# A nanobody against a clostridial cell wall hydrolase

The starting design was a nanobody that laid all three CDR loops across a largely helical face of a cell wall hydrolase from Clostridia. Every structure and binding effect described here was computed, not measured.

Target: MNTTKAALSEQDIPMPVDEYEVLCKIVQAEAGNQDEKGKLLVANVVLNRVEHHVFPDTVTDVVFQDNGGVTQFAPTKNGAYTKSEVTIETMQAVNRALAGEDVSEGALYFKAGTENTWGNHEYLFSHGNHVFFK

Starting binder: QVQLVESGGGLVQPGGRLRLSCAASGFTSYIYFYQWYRQSPGTERELVAAISGVFDLTDYGDSVKGRFTISRDNAKTTVYLEMNSLKPEDTATYYCSALISRGFYWGRGTQVTVSS

Structure prediction before any mutation:
Amino acid sequence: MNTTKAALSEQDIPMPVDEYEVLCKIVQAEAGNQDEKGKLLVANVVLNRVEHHVFPDTVTDVVFQDNGGVTQFAPTKNGAYTKSEVTIETMQAVNRALAGEDVSEGALYFKAGTENTWGNHEYLFSHGNHVFFK
Amino acid sequence: QVQLVESGGGLVQPGGRLRLSCAASGFTSYIYFYQWYRQSPGTERELVAAISGVFDLTDYGDSVKGRFTISRDNAKTTVYLEMNSLKPEDTATYYCSALISRGFYWGRGTQVTVSS
């Protein structure tokens, strides 16, 4: 059996090393204590935003977005991002997301806790300590 | 086009050593992550070792810890697997893999056979 995942065809579009580092660090900071799927889901949300027209088009700008008044990623303001120490488990989950695995059902947001209502956003599901929304 | 080419496989006696190499070419991106996997007929592919230059992290499968060492050269285009204290159960096709841009790429594999 061919174990090579279907790569994007002619795509050798670089993701700069610092973008990969930012993605790994934010996933570690947000989901370091979550299972592999919980980490993959957070990576999916970040990448879904990068691909979505209402969000910035780089991982760094999505993660550090501070205009528009909406808190995007609390770890970027409370020190958890700076302190995060990426583990191999977090890297493996990020690598799955980068290779195209998306289990988020198109989620663009998540919140800690169990509350499944948030303004006009569509509730999708809960996993671990997070609730996911569109 | 991206190419990963493994070399260094062969026949070796139990207790022996081999050094596998994987040369990567045909890309313009930085490679964040290299892996070695192995597979014997009738089994699923097994992670052997992984290395990231971004975080200076390595990882090993439980069955090879302490015996195998993954490393890469300064140009970050070749990854190595030093295999020591080889056992018959290490017999497999060994595959190199790399995360490049948004996909994993795989080599064609190199055969390692550990037998008397």
């Amino acid at each position: 059996m061919n174990t090579t995942k279907a790569a994007l065809s002619e795509q050798d579009i670089p993701m700069p090393v610092d973008e990969y580092e930012v993605l790994c660090k934010i996933v570690q900071a947000e989901a370091g204590n979550q299972d592999e799927k919980g980490k993959l889901l957070v990576a999916n949300v970040v990448l879904n935003r990068v691909e979505h027209h209402v969000f910035p088009d780089t991982v760094t700008d999505v993660v550090f977005q501070d205009n528009g008044g909406v808190t995007q990623f609390a770890p970027t303001k409370n020190g958890a991002y700076t302190k995060s120490e990426v583990t191999i488990e977090t890297m493996q989950a990020v690598n799955r997301a980068l290779a195209g695995e998306d289990v988020s059902e198109g989620a663009l947001y998540f919140k800690a806790g169990t509350e499944n209502t948030w303004g006009n956003h569509e509730y999708l599901f809960s996993h671990g300590n997070h609730v996911f929304f569109k | 086009q991206v190419q990963l080419v493994e070399s260094g496989g062969g026949l070796v006696q139990p207790g022996g050593r081999l050094r596998l190499s994987c040369a990567a070419s045909g890309f313009t991106s930085y490679i964040y992550f290299y892996q070695w996997y192995r597979q014997s007929p009738g089994t699923e592919r097994e992670l052997v070792a992984a290395i990231s230059g971004v975080f200076d992290l390595t990882d090993y499968g439980d069955s090879v810890k302490g015996r195998f060492t993954i490393s890469r050269d300064n140009a970050k285009t070749t990854v190595y697997l030093e295999m020591n204290s080889l056992k018959p159960e290490d017999t497999a096709t060994y595959y190199c893999s790399a995360l490049i841009s948004r996909g994993f790429y795989w080599g064609r594999g190199t055969q390692v056979t550990v037998s008397s």

Residues are numbered sequentially along each chain, without an antibody scheme. In CDR1, Tyr32 lay against the target's Met15, Val17 and Tyr20, and Phe33 against Ile88 and Met91. Phe55 of CDR2 covered the target's Tyr20, Glu21, Cys24, Val86 and Met91. In CDR3, Leu99, Arg102 and Phe104 met the target helix bearing Asn95, Leu98 and Ala99.

## CDR3 and its surroundings

The first variant, Q35D with R102I, was flagged as probably far looser than the starting design. Binder Gln35 had only grazed target Gln92, but Arg102 had formed a salt bridge with Glu51 and a hydrogen bond to the Leu98 backbone. Isoleucine can make neither, though either mutation could explain why no reliable pose emerged.

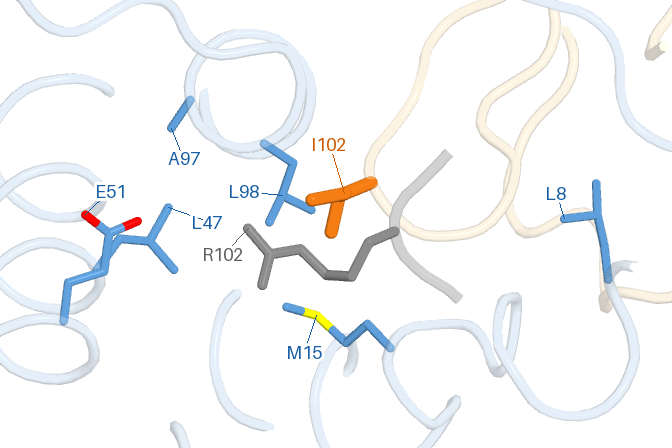
R102I near target Met15, Glu51 and Leu98, with the old side chain gray, the new one orange and target residues blue. The close-ups each come from a single predicted structure, whose polar contacts are dashed; the discussion ignores those that don't recur across predictions.

Carrying L99F, the modelled complex appeared more stable, and this variant became the working design. Leucine had touched target Asn95, whereas the larger ring also reached Leu98, plausibly burying more nonpolar surface. The pose shifted, bringing binder Ala50 and Leu57 onto Ile88 and costing Arg102 its hydrogen bond to Leu98.

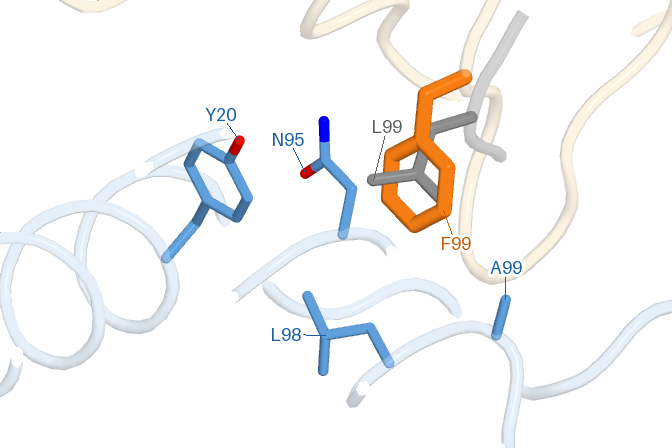
L99F with target Tyr20, Asn95, Leu98 and Ala99.

Predicted binding with D59G worsened. Binder Asp59 had sat close to the like charge of target Glu89, but it had also packed against Ile88. Glycine gave up most of that contact and the pose moved, so the packing may have mattered more than the repulsion.

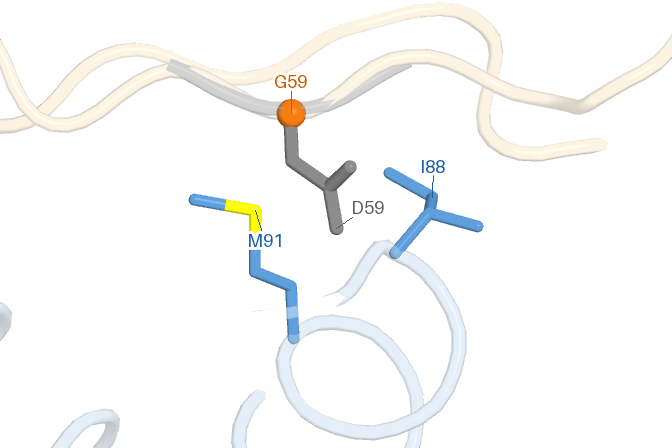
D59G with target Ile88 and Met91, the old binder laid onto the new pose.

Reverting F99L while adding F104H was a large loss for predicted binding. The two phenylalanines had covered the target's Asn95, Arg96, Leu98 and Ala99, and without them the binder found no dependable pose. The blame could not be divided from this variant alone.

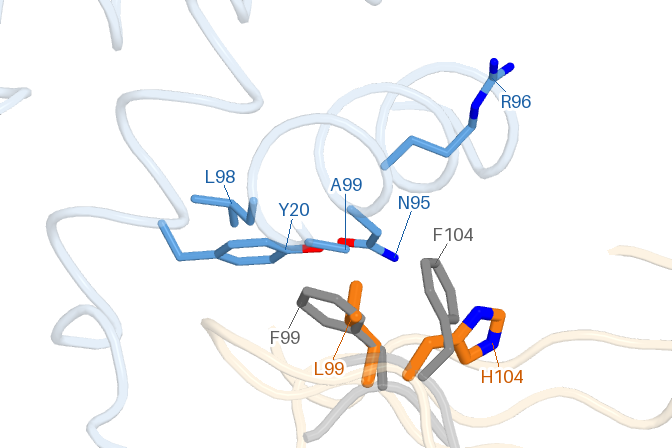
F99L and F104H with target Asn95, Arg96, Leu98 and Ala99.

After F99M and Y105D, the binder was expected to hold on far more loosely than the working design. Methionine still reached target Asn95 and Leu98, and position 105 made no lasting contact before or after. Binder Phe104, however, lost Arg96 and Ala99, suggesting that one or both mutations disturbed the seating of CDR3.

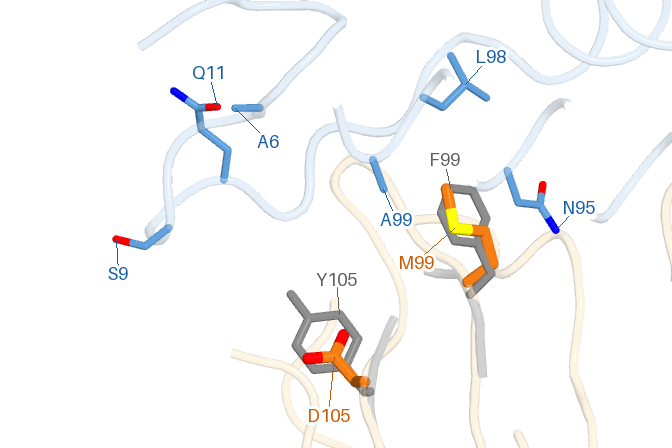
F99M and Y105D with target Gln11, Asn95, Leu98 and Ala99.

S101W was flagged as probably looser. Serine and tryptophan both rested on target Pro14, so the added bulk found no new partner. The contacts did not otherwise explain the decline.

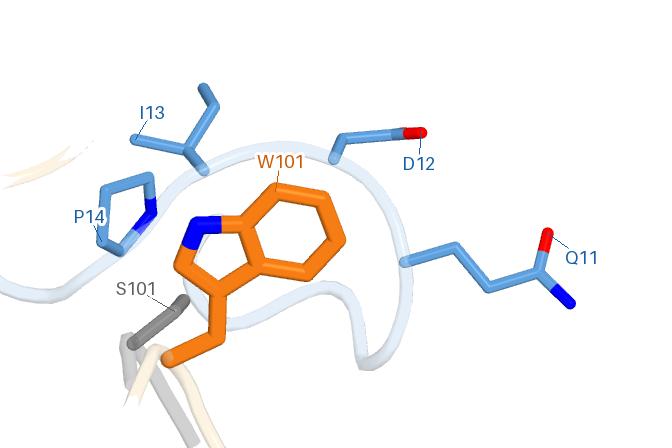
S101W beside the target loop from Gln11 to Pro14.

With G103F, the modelled complex appeared less stable. Glycine had made no persistent contact, and phenylalanine merely brushed target Asp12. The loop may have needed glycine's backbone freedom, and a ring beside a carboxylate offered little in return.

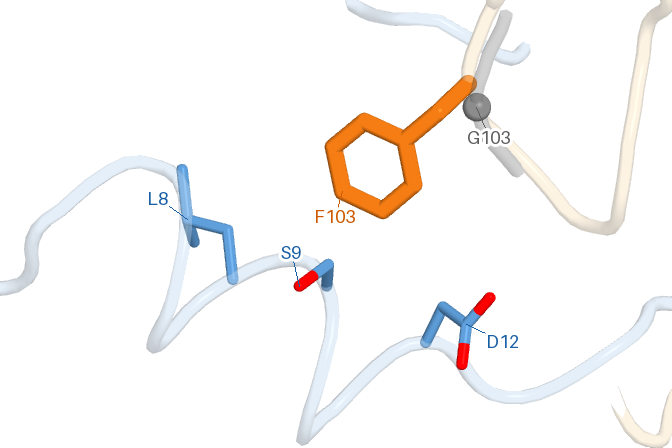
G103F near target Leu8, Ser9 and Asp12.

## The aromatic side chains of the three loops

Predicted binding with Y32W held, and the working design stayed as it was. Tryptophan gave up the tyrosine's hydrogen bond to the target's Met15 backbone but packed on Pro14 and Met15 as well as Val17 and Tyr20. Binder Ser29 and Tyr30 lost their contacts with Pro14 and Val17, so gains and losses may have cancelled.

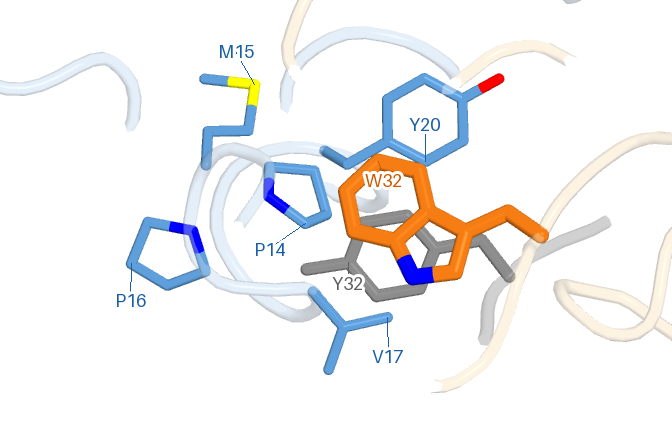
Y32W with target Pro14, Met15, Val17 and Tyr20.

F104H on its own was a loss for predicted binding. Phenylalanine had spanned target Asn95, Arg96 and Ala99, while the smaller, more polar histidine scarcely reached Ala99. Binder Phe99 also came off Leu98, which suggested that the two rings supported each other.

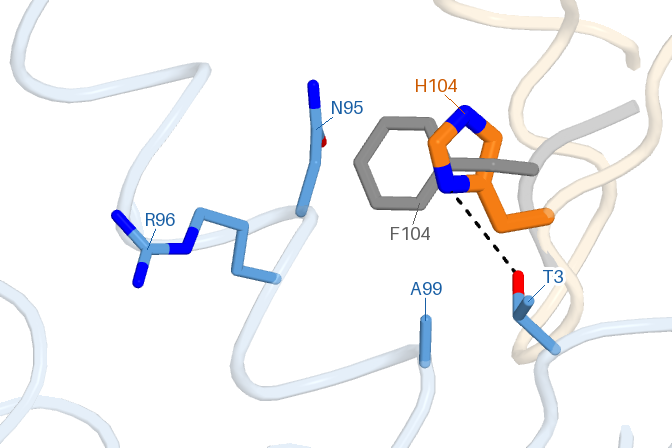
F104H with target Asn95, Arg96 and Ala99.

After F55I and Y105E, the binder was predicted to grip more loosely. Phe55 had covered target Glu21, Cys24, Val86 and Met91, but the shorter, branched isoleucine only skimmed Glu21. That lost packing was a plausible cause, although Glu105, without a steady contact of its own, may have contributed.

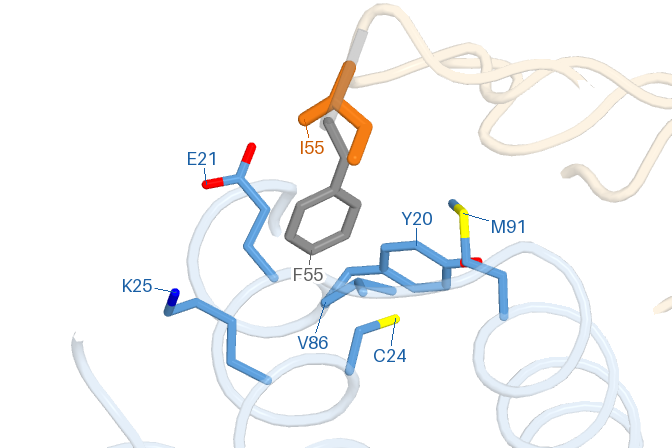
F55I with target Glu21, Cys24, Val86 and Met91.

F55Y was marked as probably looser than the working design. Tyrosine kept target Val86 and Met91 but lost Glu21 and Cys24. The site seemed to suit a plain ring, perhaps lacking room or a partner for the hydroxyl.

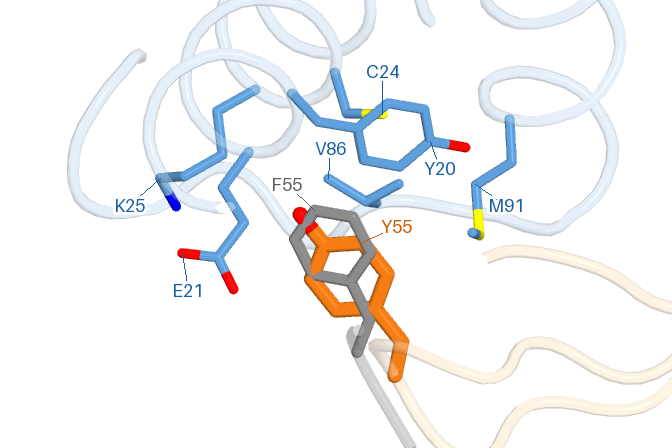
F55Y with target Glu21, Cys24, Val86 and Met91.

Carrying Y32S and R102N, the computed complex appeared less stable. Ser32 lost the tyrosine's contacts with target Met15, Val17 and Tyr20, and Asn102 lay on Pro14 where arginine had packed on Leu98. The binder shifted its pose, and the two shortened side chains could not be judged separately.

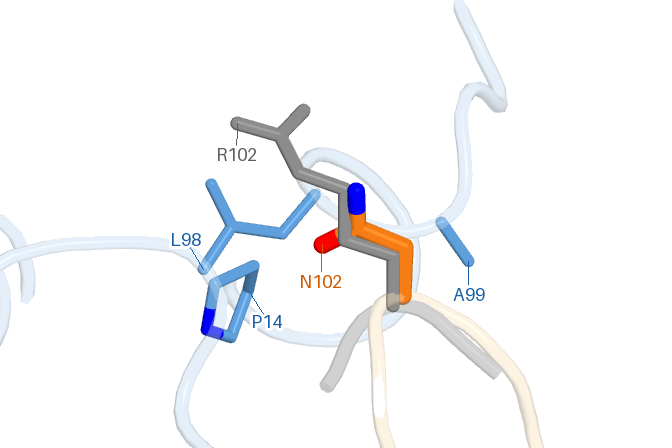
R102N with target Pro14, Leu98 and Ala99, the old binder laid onto the new pose.

## Around target Ile88, Asn95 and Pro14

Predicted binding with L57V and S101G improved, and both were carried into the working design. Val57 kept target Ile88 while releasing Thr87, and Gly101 made only slight contact with Pro14. Elsewhere, binder Val54 gained Val17 and Arg102 recovered its hydrogen bond to the Leu98 backbone. Smaller residues may have let the loops settle, but neither mutation was tested alone.

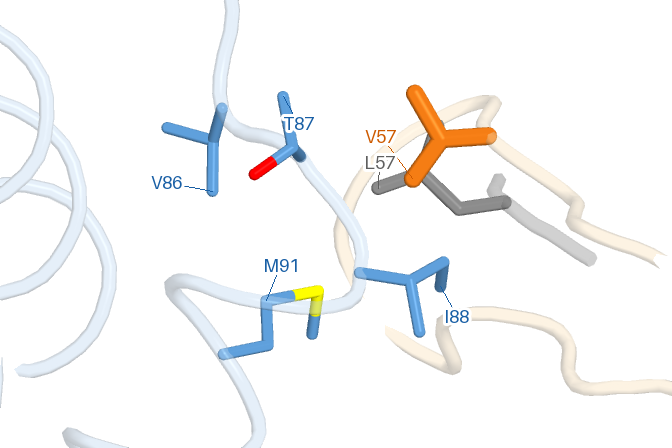
L57V with target Val86, Thr87, Ile88 and Met91.

F33W was a loss for predicted binding against this new working design. Tryptophan retained target Ile88 and Met91 but not Gln92, and a hydrogen bond that binder Gln35 had by then formed with Gln92 disappeared. The larger ring probably fitted less well against this helix.

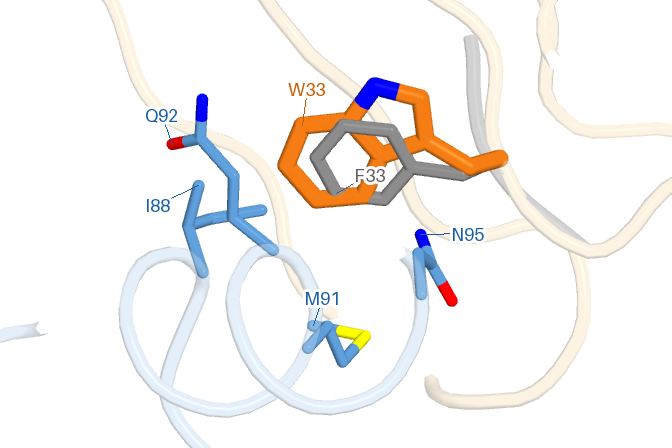
F33W with target Ile88, Met91, Gln92 and Asn95.

After F99Y, the binder was expected to hold on far more loosely. Tyrosine kept target Asn95 but lost Leu98, and the hydrogen bonds from binder Gln35 to Gln92 and from Arg102 to Leu98 both broke. A hydroxyl is costly to bury without a partner, and accommodating it may have displaced the neighbouring residues.

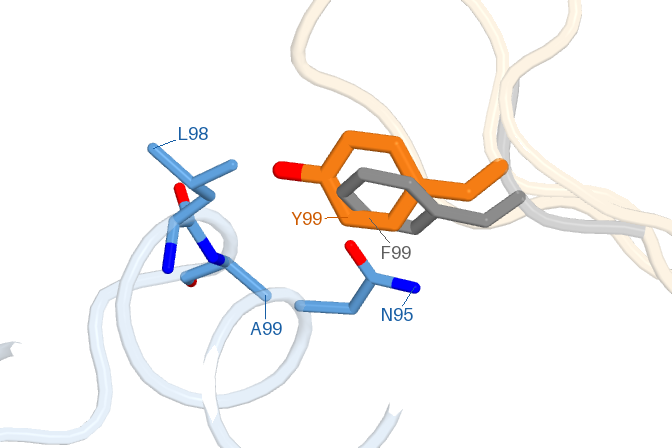
F99Y with target Asn95, Leu98 and Ala99.

S29Q with A50V was flagged as probably much looser. Each new side chain kept its predecessor's target partner, Pro14 and Ile88 respectively. Yet binder Asp59 left Ile88, and Gln35 and Arg102 lost their hydrogen bonds to Gln92 and Leu98. Extra bulk at either position may have pushed the surfaces out of register.

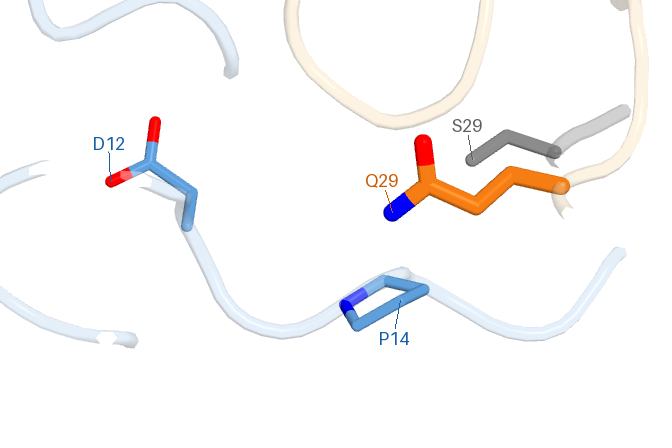
S29Q near target Asp12 and Pro14.

## CDR1 and the target from Asp12 to Tyr20

Carrying Y32N and Q35I, the modelled complex appeared as stable as the working design, which was retained. Asn32 kept only target Tyr20, and Ile35 packed against Gln92 in place of hydrogen bonding to it. Binder Tyr30 took over the bond to the Met15 backbone and gained Tyr20, perhaps compensating for the missing ring.

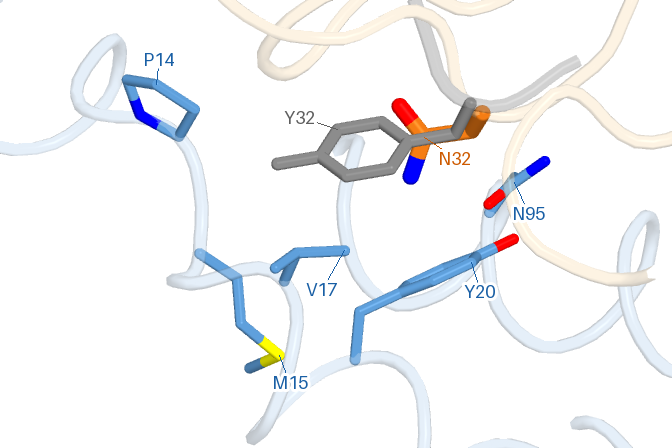
Y32N with target Pro14, Met15, Val17 and Tyr20.

Predicted binding with Y32F improved, and the mutation was kept. Phenylalanine gave up the hydrogen bond to the target's Met15 backbone but packed against Met15 while retaining Val17 and Tyr20. Binder Ser29 left Pro14, and it and Thr28 formed hydrogen bonds with Asp12. Since tryptophan had also packed on Met15 without a net benefit, this adjustment of CDR1 may have supplied much of the gain.

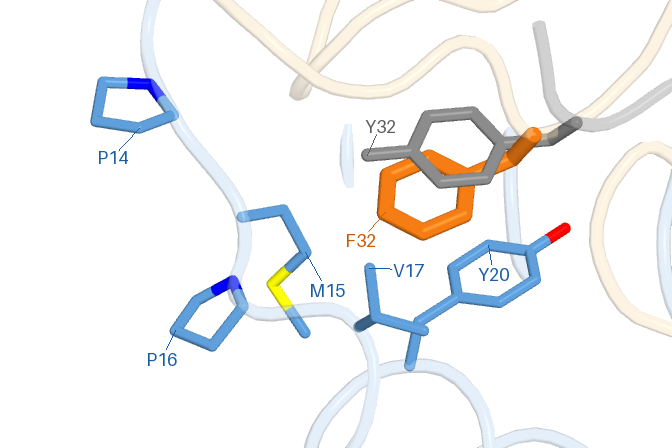
Y32F with target Pro14, Met15, Val17 and Tyr20.

## The whole interface

The best design overall combined Y32F, L57V, L99F and S101G. It was predicted to bind far better than the starting design, with a confidently modelled interface.

Final binder: QVQLVESGGGLVQPGGRLRLSCAASGFTSYIFFYQWYRQSPGTERELVAAISGVFDVTDYGDSVKGRFTISRDNAKTTVYLEMNSLKPEDTATYYCSAFIGRGFYWGRGTQVTVSS

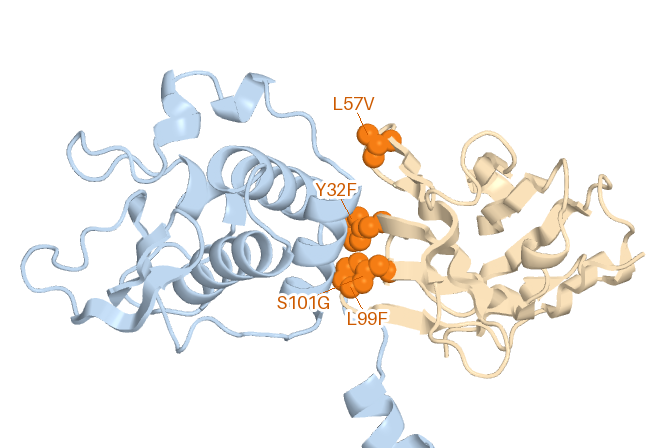
The final complex, with the target pale blue, the binder pale orange and the side chains that differ from the start as orange spheres.

The predictions favored an interface built on plain aromatic rings. Binder Phe55 covered the target patch around Cys24, Val86 and Met91, Phe33 lay on Ile88, Met91 and Gln92, and Phe99 and Phe104 shared the stretch from Asn95 to Ala99. Position 32, facing Met15, Val17 and Tyr20, also did best as phenylalanine but was more forgiving.

Polar contacts complemented this packing, with binder Thr28 and Ser29 bonding to Asp12 and Gln35 to Gln92. Arg102 lay against the target's Ile13, Met15 and Leu98 and seemed worth keeping, though it was only replaced in paired mutations. The models also favored compact residues at binder positions 57 and 101, taken together, glycine at 103, and Asp59 over glycine against Ile88.

The changes they disfavored were a ring hydroxyl at 55 or 99, tryptophan at 33 or 101, histidine at 104 and phenylalanine at 103. Extra bulk at 29 and 50 and acidic residues at 35 or 105 were suspect on the weaker evidence of paired mutations.